# Reading a minibinder interface on a Sphingomonas regulator

The target is a regulator protein from Sphingomonas sp. AX6, or possibly one domain of it. The site takes in a helix, the strand beside it, and parts of a further helix and nearby loops.

Target sequence: MDFNEDMLMSAQAAPNSNQRIPISLVDDDMIVRRKLQLLLHASDYDVRAYAHPDMLLADPASQISACLVSDLNMPAMDGFALLRRLRSGGWSGPAILITSSTDHDLAARAADEGFHAVLKKPLADRVVLAVVRDALAAR

Starting minibinder: MKVRIIIDNKNPKLRRKLRRKAEKYVRKLKKRLKKSKRDVRSIRIYVTADLDAYLWLYQRGGKRFLVYFPFQ

Predicted structure:
Amino acid sequence: MDFNEDMLMSAQAAPNSNQRIPISLVDDDMIVRRKLQLLLHASDYDVRAYAHPDMLLADPASQISACLVSDLNMPAMDGFALLRRLRSGGWSGPAILITSSTDHDLAARAADEGFHAVLKKPLADRVVLAVVRDALAAR
Amino acid sequence: MKVRIIIDNKNPKLRRKLRRKAEKYVRKLKKRLKKSKRDVRSIRIYVTADLDAYLWLYQRGGKRFLVYFPFQ
């Protein structure tokens, strides 16, 4: 099925189950991080949010994450370096990059680095939910 | 490589301007992708009535990559 506007507008809450799908979220912007955490939690995901990538890498719970949602520009370690560290540690889930820019060079780089998607801020809630759902379906 | 551009806007002059802008973005992206090891078969870009763009890269083996951005 092609990804299109109708698919994005039909986003639905995940089926209620005893196990919520774990999602790792990293963004050093507290406002963006809290908004996304609340949004994903309301959609019945088990969200672990981190202000710093090193905290995610140190947390054993990140090993079982089903999807990474990461900012690009973060102090000390950008989103590309974070994904490479997770991959070298054996994590194989889909990764979504959120950034202030999606020019053609960045888009090509993100594809080469193995991200599932790159999304330009600011983000509508329905876009975030649809892209996370699409990424989880692709695993 | 196949390219599909869909513009959801009823103003003919704006649709033409948006199409030219989308074509420019895709042309630059294609140049960058030729340096990549990825086998991209097609690109689809959808520009919504709110001037947001959704761009898909379709790769061999069914893998795809999404870019989302405002198209202003």
């Amino acid at each position: 099925m092609d990804f299109n506007e109708d698919m994005l507008m039909s986003a639905q809450a995940a089926p209620n189950s005893n196990q919520r799908i774990p999602i790792s979220l990293v963004d050093d912007d507290m406002i963006v991080r809290r908004k996304l955490q609340l949004l994903l939690h309301a959609s019945d995901y088990d969200v672990r949010a981190y202000a710093h990538p090193d905290m995610l890498l140190a947390d054993p719970a990140s090993q079982i994450s089903a999807c990474l949602v990461s900012d690009l520009n973060m102090p000390a370690m950008d989103g590309f370096a974070l994904l490479r560290r997770l991959r070298s540690g054996g994590w194989s889930g889909p990764a979504i990059l959120i950034t202030s820019s999606t020019d053609h060079d960045l888009a090509a780089r993100a594809a080469d680095e193995g991200f599932h998607a790159v999304l330009k801020k600011p983000l509508a809630d329905r876009v975030v939910l649809a892209v996370v759902r699409d990424a989880l379906a692709a695993r | 490589m196949k390219v599909r551009i869909i513009i959801d806007n009823k103003n003919p002059k704006l649709r033409r301007k948006l199409r030219r802008k989308a074509e420019k973005y895709v042309r630059k992206l294609k140049k960058r992708l030729k340096k990549s090891k990825r086998d991209v078969r097609s690109i689809r870009i959808y520009v919504t009535a709110d001037l947001d763009a959704y761009l898909w890269l379709y790769q061999r083996g069914g893998k795809r990559f999404l870019v989302y951005f405002p198209f202003q």

The binder's first helix lies against the target helix running from H104 to D112, while its fourth strand pairs with the target's backbone from H116 to K120. Substitutions are always in the binder, which has 72 residues, so any residue numbered above that is the target's.

Every structure here is computed, and every verdict on binding comes from those models, with nothing measured. Each mutant is made from, and compared with, the best design so far, called the parent.

1. Does I45A help, hurt or leave binding alone? It is predicted to help, and becomes the parent. Neither residue at this position in the binder's second strand keeps steady contact with the target. Elsewhere, binder K37 gains a backbone hydrogen bond to D112, binder R32 loses its salt bridge to D112, and some packing shifts. The smaller side chain may let the binder settle differently, but the contacts offer no clear explanation.

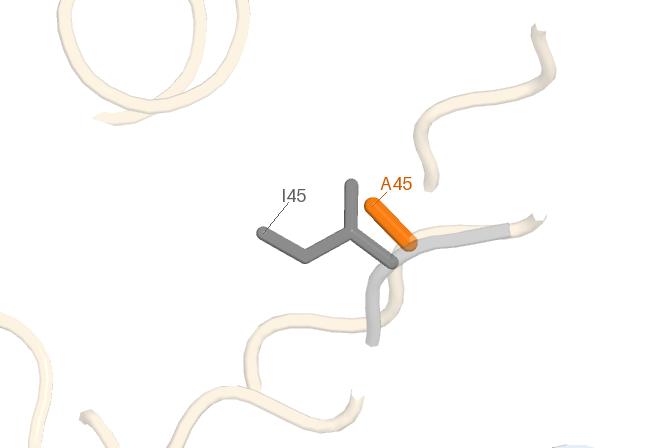
I45A, with no target residue near enough to draw; close-ups show the old side chain in gray, the new in orange and target residues in blue. Each close-up shows one of several predicted models, with close polar atoms joined by dashes; a bond that most other predictions lack is treated as absent in the text.

2. How would you characterise the effect of Y68W+F69S? Very unfavourable in the prediction. In the parent's fourth strand, Y68 makes backbone hydrogen bonds with V118 and K120 and rests on L119, L123 and V127, while F69 lies against T102 and K120. The mutant cannot be placed reliably on the target. A bulkier ring at 68 or a missing ring at 69 could be responsible.

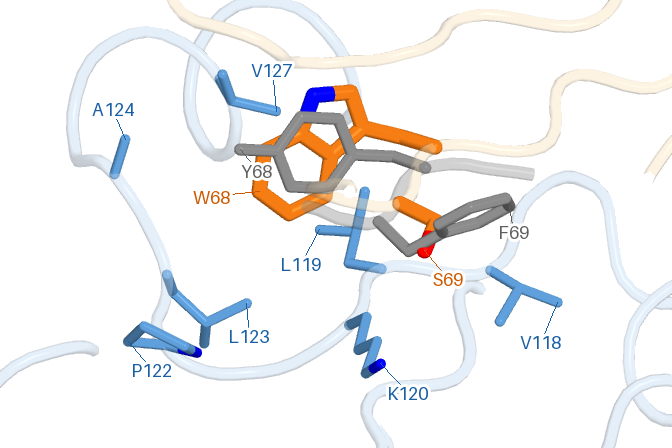
Y68W+F69S beside target residues including V118, L119, K120, L123 and V127.

3. Is Y25G deleterious to binding? Yes, severely, according to the model. Y25, in the binder's first helix, hydrogen-bonds to the backbone of T102 and leans on D103 and H104. With glycine, no trustworthy arrangement of the complex emerges. Glycine removes the whole side chain and also tends to destabilise helices, so both interface and fold may suffer.

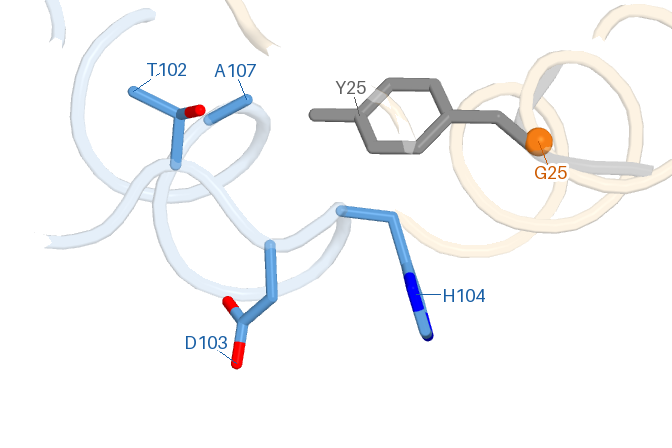
Y25G overlaid on the parent's pose, with target T102, D103, H104 and A107.

4. Is predicted binding worse or better with I6E? Neither; it is about the same, and the parent stays. Position 6, in the binder's first strand, has no lasting contact with the target as isoleucine or glutamate. That probably explains why even a new charge makes so little difference.

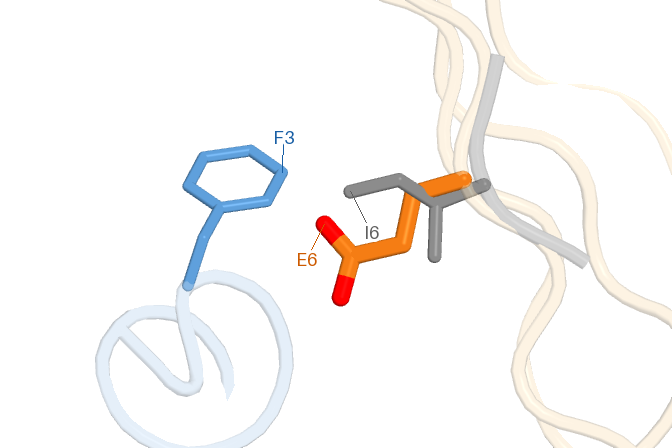
I6E near target F3.

5. What would you expect L33E to do to binding strength? Probably weaken it greatly. L33 extends from the binder's first helix onto A108, and the mutant yields no dependable pose. An alanine's methyl group offers nothing to compensate a charge, so a glutamate here plausibly pays for shedding water and gains little in return.

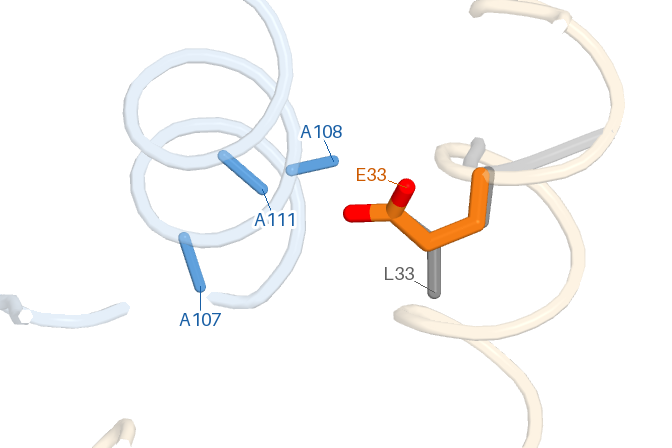
L33E overlaid on the parent's pose, with target A107, A108 and A111.

6. Is L33A+F65I better than the parent, worse, or the same? Far worse, as modelled. Alanine at 33 only grazes A108. In the fourth strand, F65 spreads across A110, A111 and the stretch from F115 to V118, whereas isoleucine no longer reaches A117 or V118. Binder V67 loses V118 too. Both substitutions thin the nonpolar packing, and their shares of the loss cannot be separated.

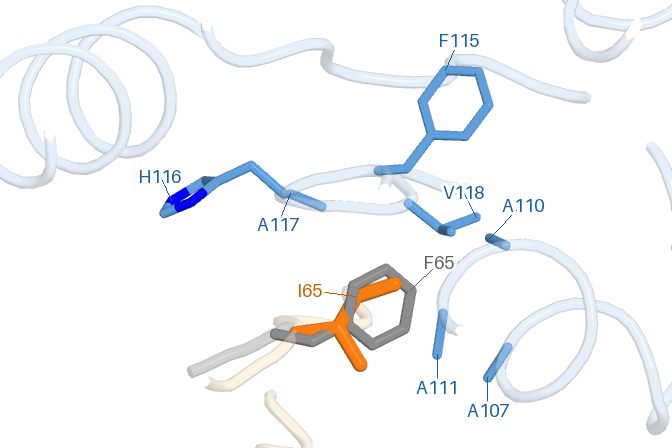
F65I among target A107, A110, A111 and F115 to V118.

7. Does D8Q help, hurt or make no difference? It is predicted to be about neutral and is not kept. This binder loop position holds no steady target contact with either side chain, so its charge seems unimportant. Binder Y46 slips off target F3 and binder Y68 off L123, at no evident cost.

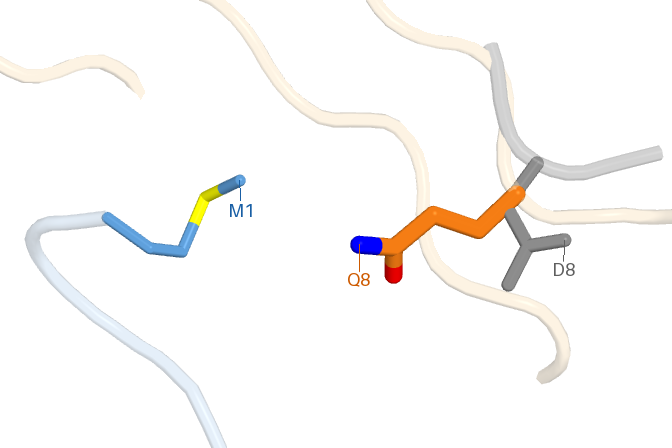
D8Q near target M1.

8. What is the effect of I6V on binding? Neutral: computed binding is essentially unaltered, and the parent remains. Valine, like isoleucine and glutamate at this first-strand position, forms no regular contact with the target. Binder Y46 again loses target F3, which suggests that this contact contributes little.

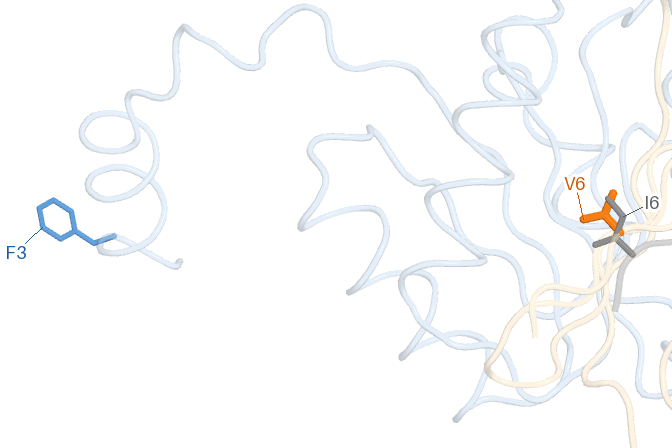
I6V near target F3.

9. Is R64Y deleterious? Yes, it is predicted to be highly so. R64, in the binder's fourth strand, forms a salt bridge with D134. Tyrosine cannot supply the positive charge, and the model no longer settles on a convincing complex. The charge pair probably helps hold this end of the strand in place.

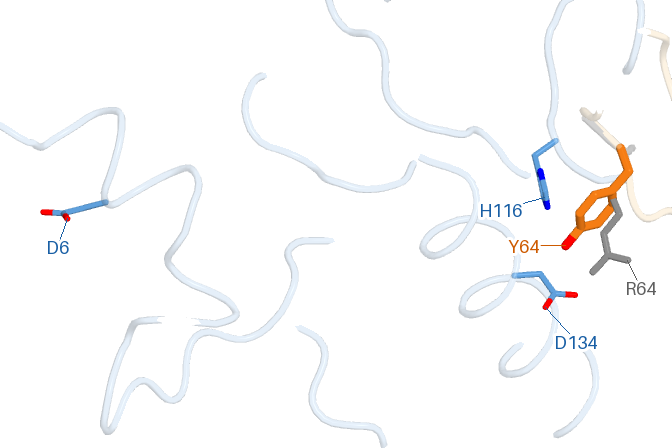
R64Y with target D6, H116 and D134.

10. Is binding worse or better with K28R+W56R? Much worse, by prediction. K28, in the first helix, lies against H104, but arginine keeps no steady contact there. W56, in the third strand, trades packing on target M7 for a salt bridge to D134. Binder Y25 also loses H104, and binder V67 loses V118. Either substitution may be at fault, and the new salt bridge does not rescue the pair.

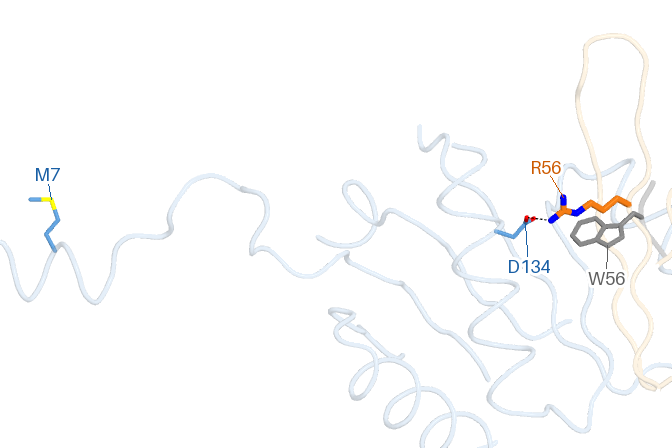
W56R with target M7 and D134.

11. What should F65Y do to binding strength, if anything? Probably weaken it sharply. The added hydroxyl costs this fourth-strand residue its contacts with A110, A117 and V118, though it keeps A111, F115 and H116 and picks up G114. Binder S36 also loses its hydrogen bond to D112. The pocket appears to fit phenylalanine closely, with little room for a polar tip.

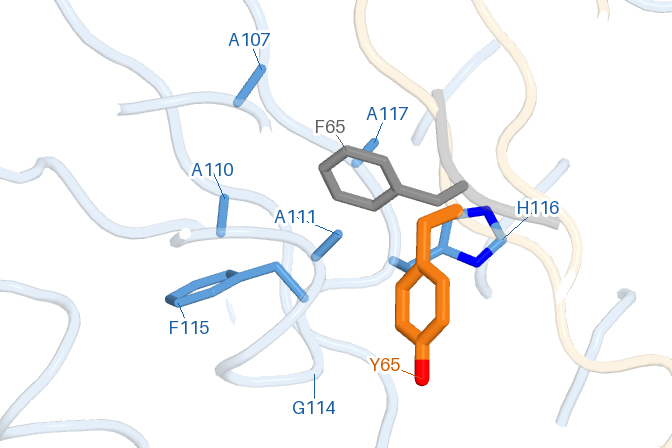
F65Y among target A107, A110, A111 and G114 to A117.

12. Is the L66H mutant better, worse or the same? Far worse in the model. Both residues make the fourth strand's backbone hydrogen bonds to H116 and V118 and touch A117. Histidine adds packing on H116 and a hydrogen bond to D134, but gives up leucine's contact with V131. The new polar bond seems a poor exchange for covering that hydrophobic surface.

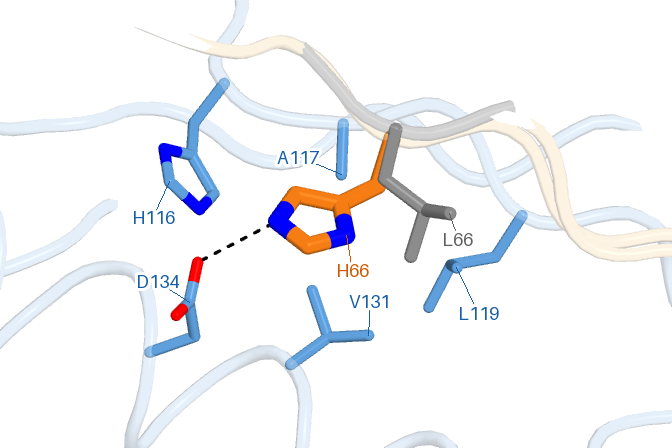
L66H with target H116, A117, L119, V131 and D134.

13. Does A45S help, hurt or do nothing? It is predicted to hurt badly. A45 sits in the second strand without steady target contact, yet serine leaves the complex with no reliable pose. Direct contacts cannot account for this. Since alanine outperforms both isoleucine and serine, the binder's own fold may prefer something small and nonpolar here.

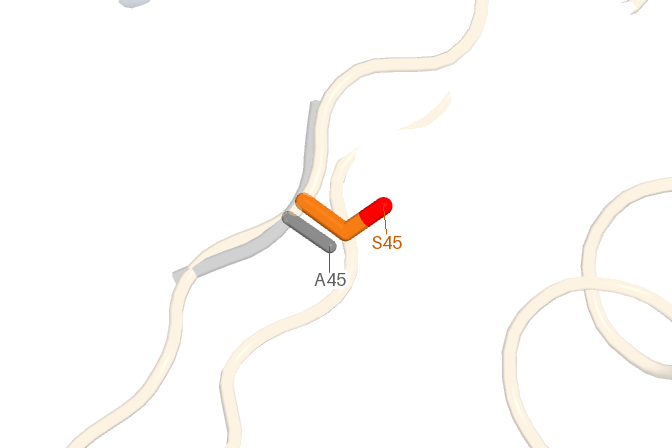
A45S overlaid on the parent's pose, with no target residue near enough to draw.

14. How does V67H affect binding? Very unfavourably, the prediction says. V67, in the fourth strand, sits against A107 and V118. Histidine keeps both and reaches T102, but binder S36 and K37 lose their hold on D112. A larger, polar ring may wedge into this nonpolar spot and displace the end of the binder's helix.

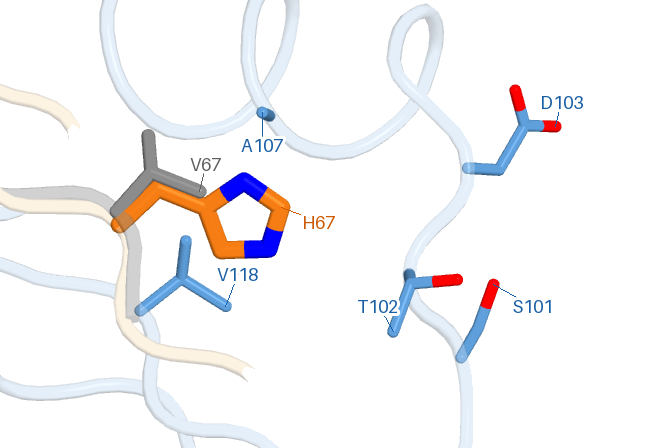
V67H with target S101, T102, D103, A107 and V118.

15. Is R38Q deleterious? No; it is predicted to be advantageous, and becomes the parent. In the loop after the first helix, R38 hydrogen-bonds to the backbone of A111 and D112 and touches D112. Glutamine drops those bonds and rests against both residues, while binder L29 regains H104. A shorter, uncharged side chain may simply sit more comfortably at the end of the target helix.

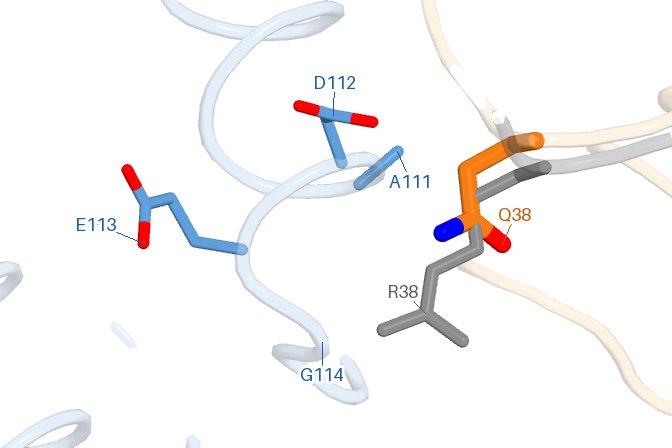
R38Q beside target A111, D112, E113 and G114.

16. Is binding worse or better with R32N? Worse, as computed. R32 reaches from the first helix to lie on D105 and A108 and form a salt bridge with D105. Asparagine still touches D105 and hydrogen-bonds to the backbone of H104, but loses the salt bridge and A108. Binder Y25 also lets go of T102 and D103. Arginine's length and charge probably both suit this position.

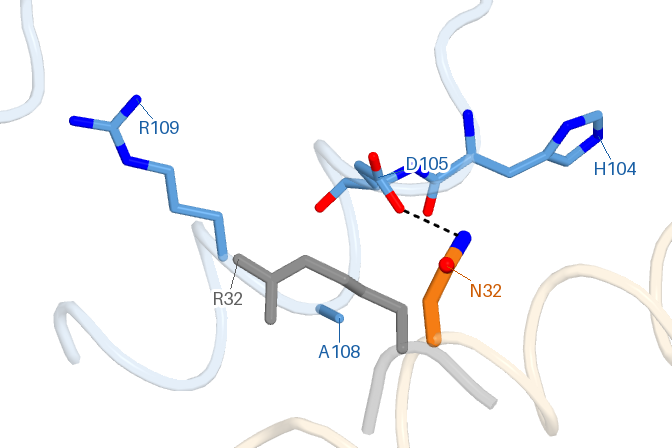
R32N with target H104, D105, A108 and R109.

17. What would you expect S36R+Q38L to do to binding strength? Probably strengthen it, and this mutant becomes the parent. S36, at the end of the first helix, hardly reaches D112. Arginine forms a salt bridge with it and lies along A108 and R109, despite the like charge on R109. Leucine at 38 keeps glutamine's contacts with A111 and D112, and binder F65 gains A107. The salt bridge is a tempting explanation, but neither substitution is tested alone.

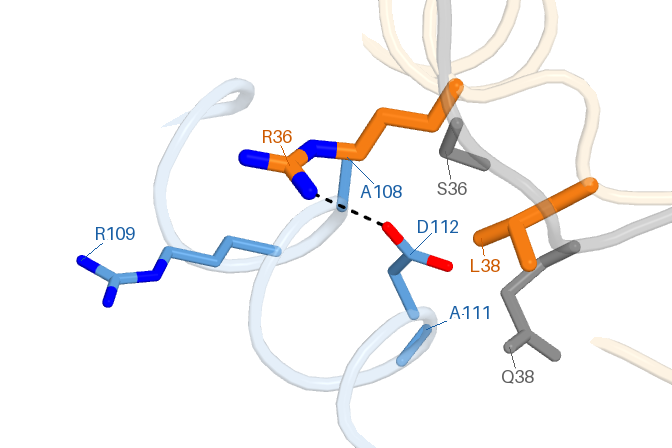
S36R+Q38L with target A108, R109, A111 and D112.

18. Is Y54E better than the parent, worse, or the same? About the same in the model, so it is not kept. Y54, in the third strand, touches target L8, whereas glutamate finds no steady partner. Binder Y68 also loses L123. These contacts appear to add little.

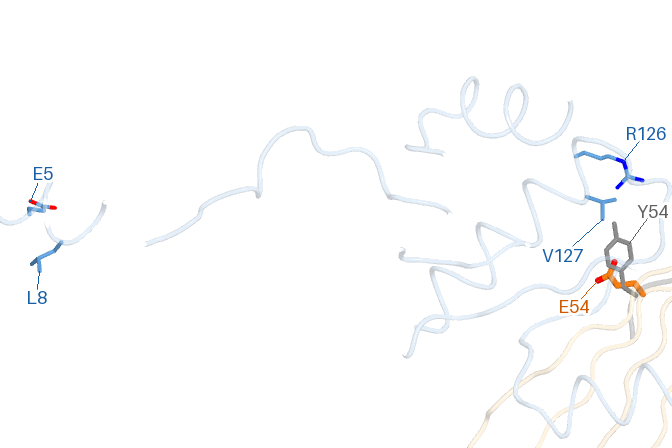
Y54E with target E5, L8, R126 and V127.

The best design overall is mutant 17, which is S36R+R38L+I45A relative to the start. It is predicted to bind far better than the starting design, and its interface is modelled with confidence.

Final sequence: MKVRIIIDNKNPKLRRKLRRKAEKYVRKLKKRLKKRKLDVRSIRAYVTADLDAYLWLYQRGGKRFLVYFPFQ

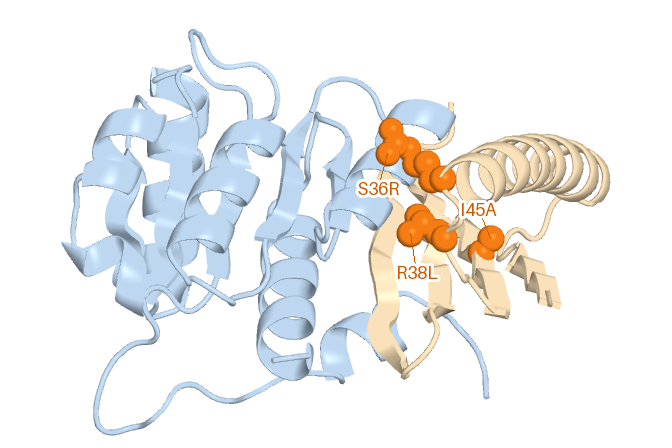
The final complex, with the target in pale blue, the binder in pale orange and side chains that differ from the start as orange spheres.

So what does this target want? The predictions favor a binder strand paired with the target's backbone from H116 to K120, with closely fitted side chains. That means phenylalanine at binder 65 for the pocket around A110, A111 and F115 to V118, leucine at 66 against V131, valine at 67 against A107 and V118, and arginine at 64 for D134. The aromatics at 68 and 69 look worth keeping, though they are only tested together.

Along the binder's helix, the predictions favor tyrosine at 25 beside T102 and H104, a long basic residue at 32 near D105, and leucine at 33 on A108. Near D112, they favor arginine at 36 combined with an uncharged residue at 38. Position 45 does best as alanine despite making no steady contact, while 6, 8 and 54 tolerate the changes tried.

The main thing to avoid is adding polar or charged groups at binder 33, 65, 66, 67 or 45. In these models, an extra hydrogen bond or salt bridge does not make up for disturbed nonpolar packing.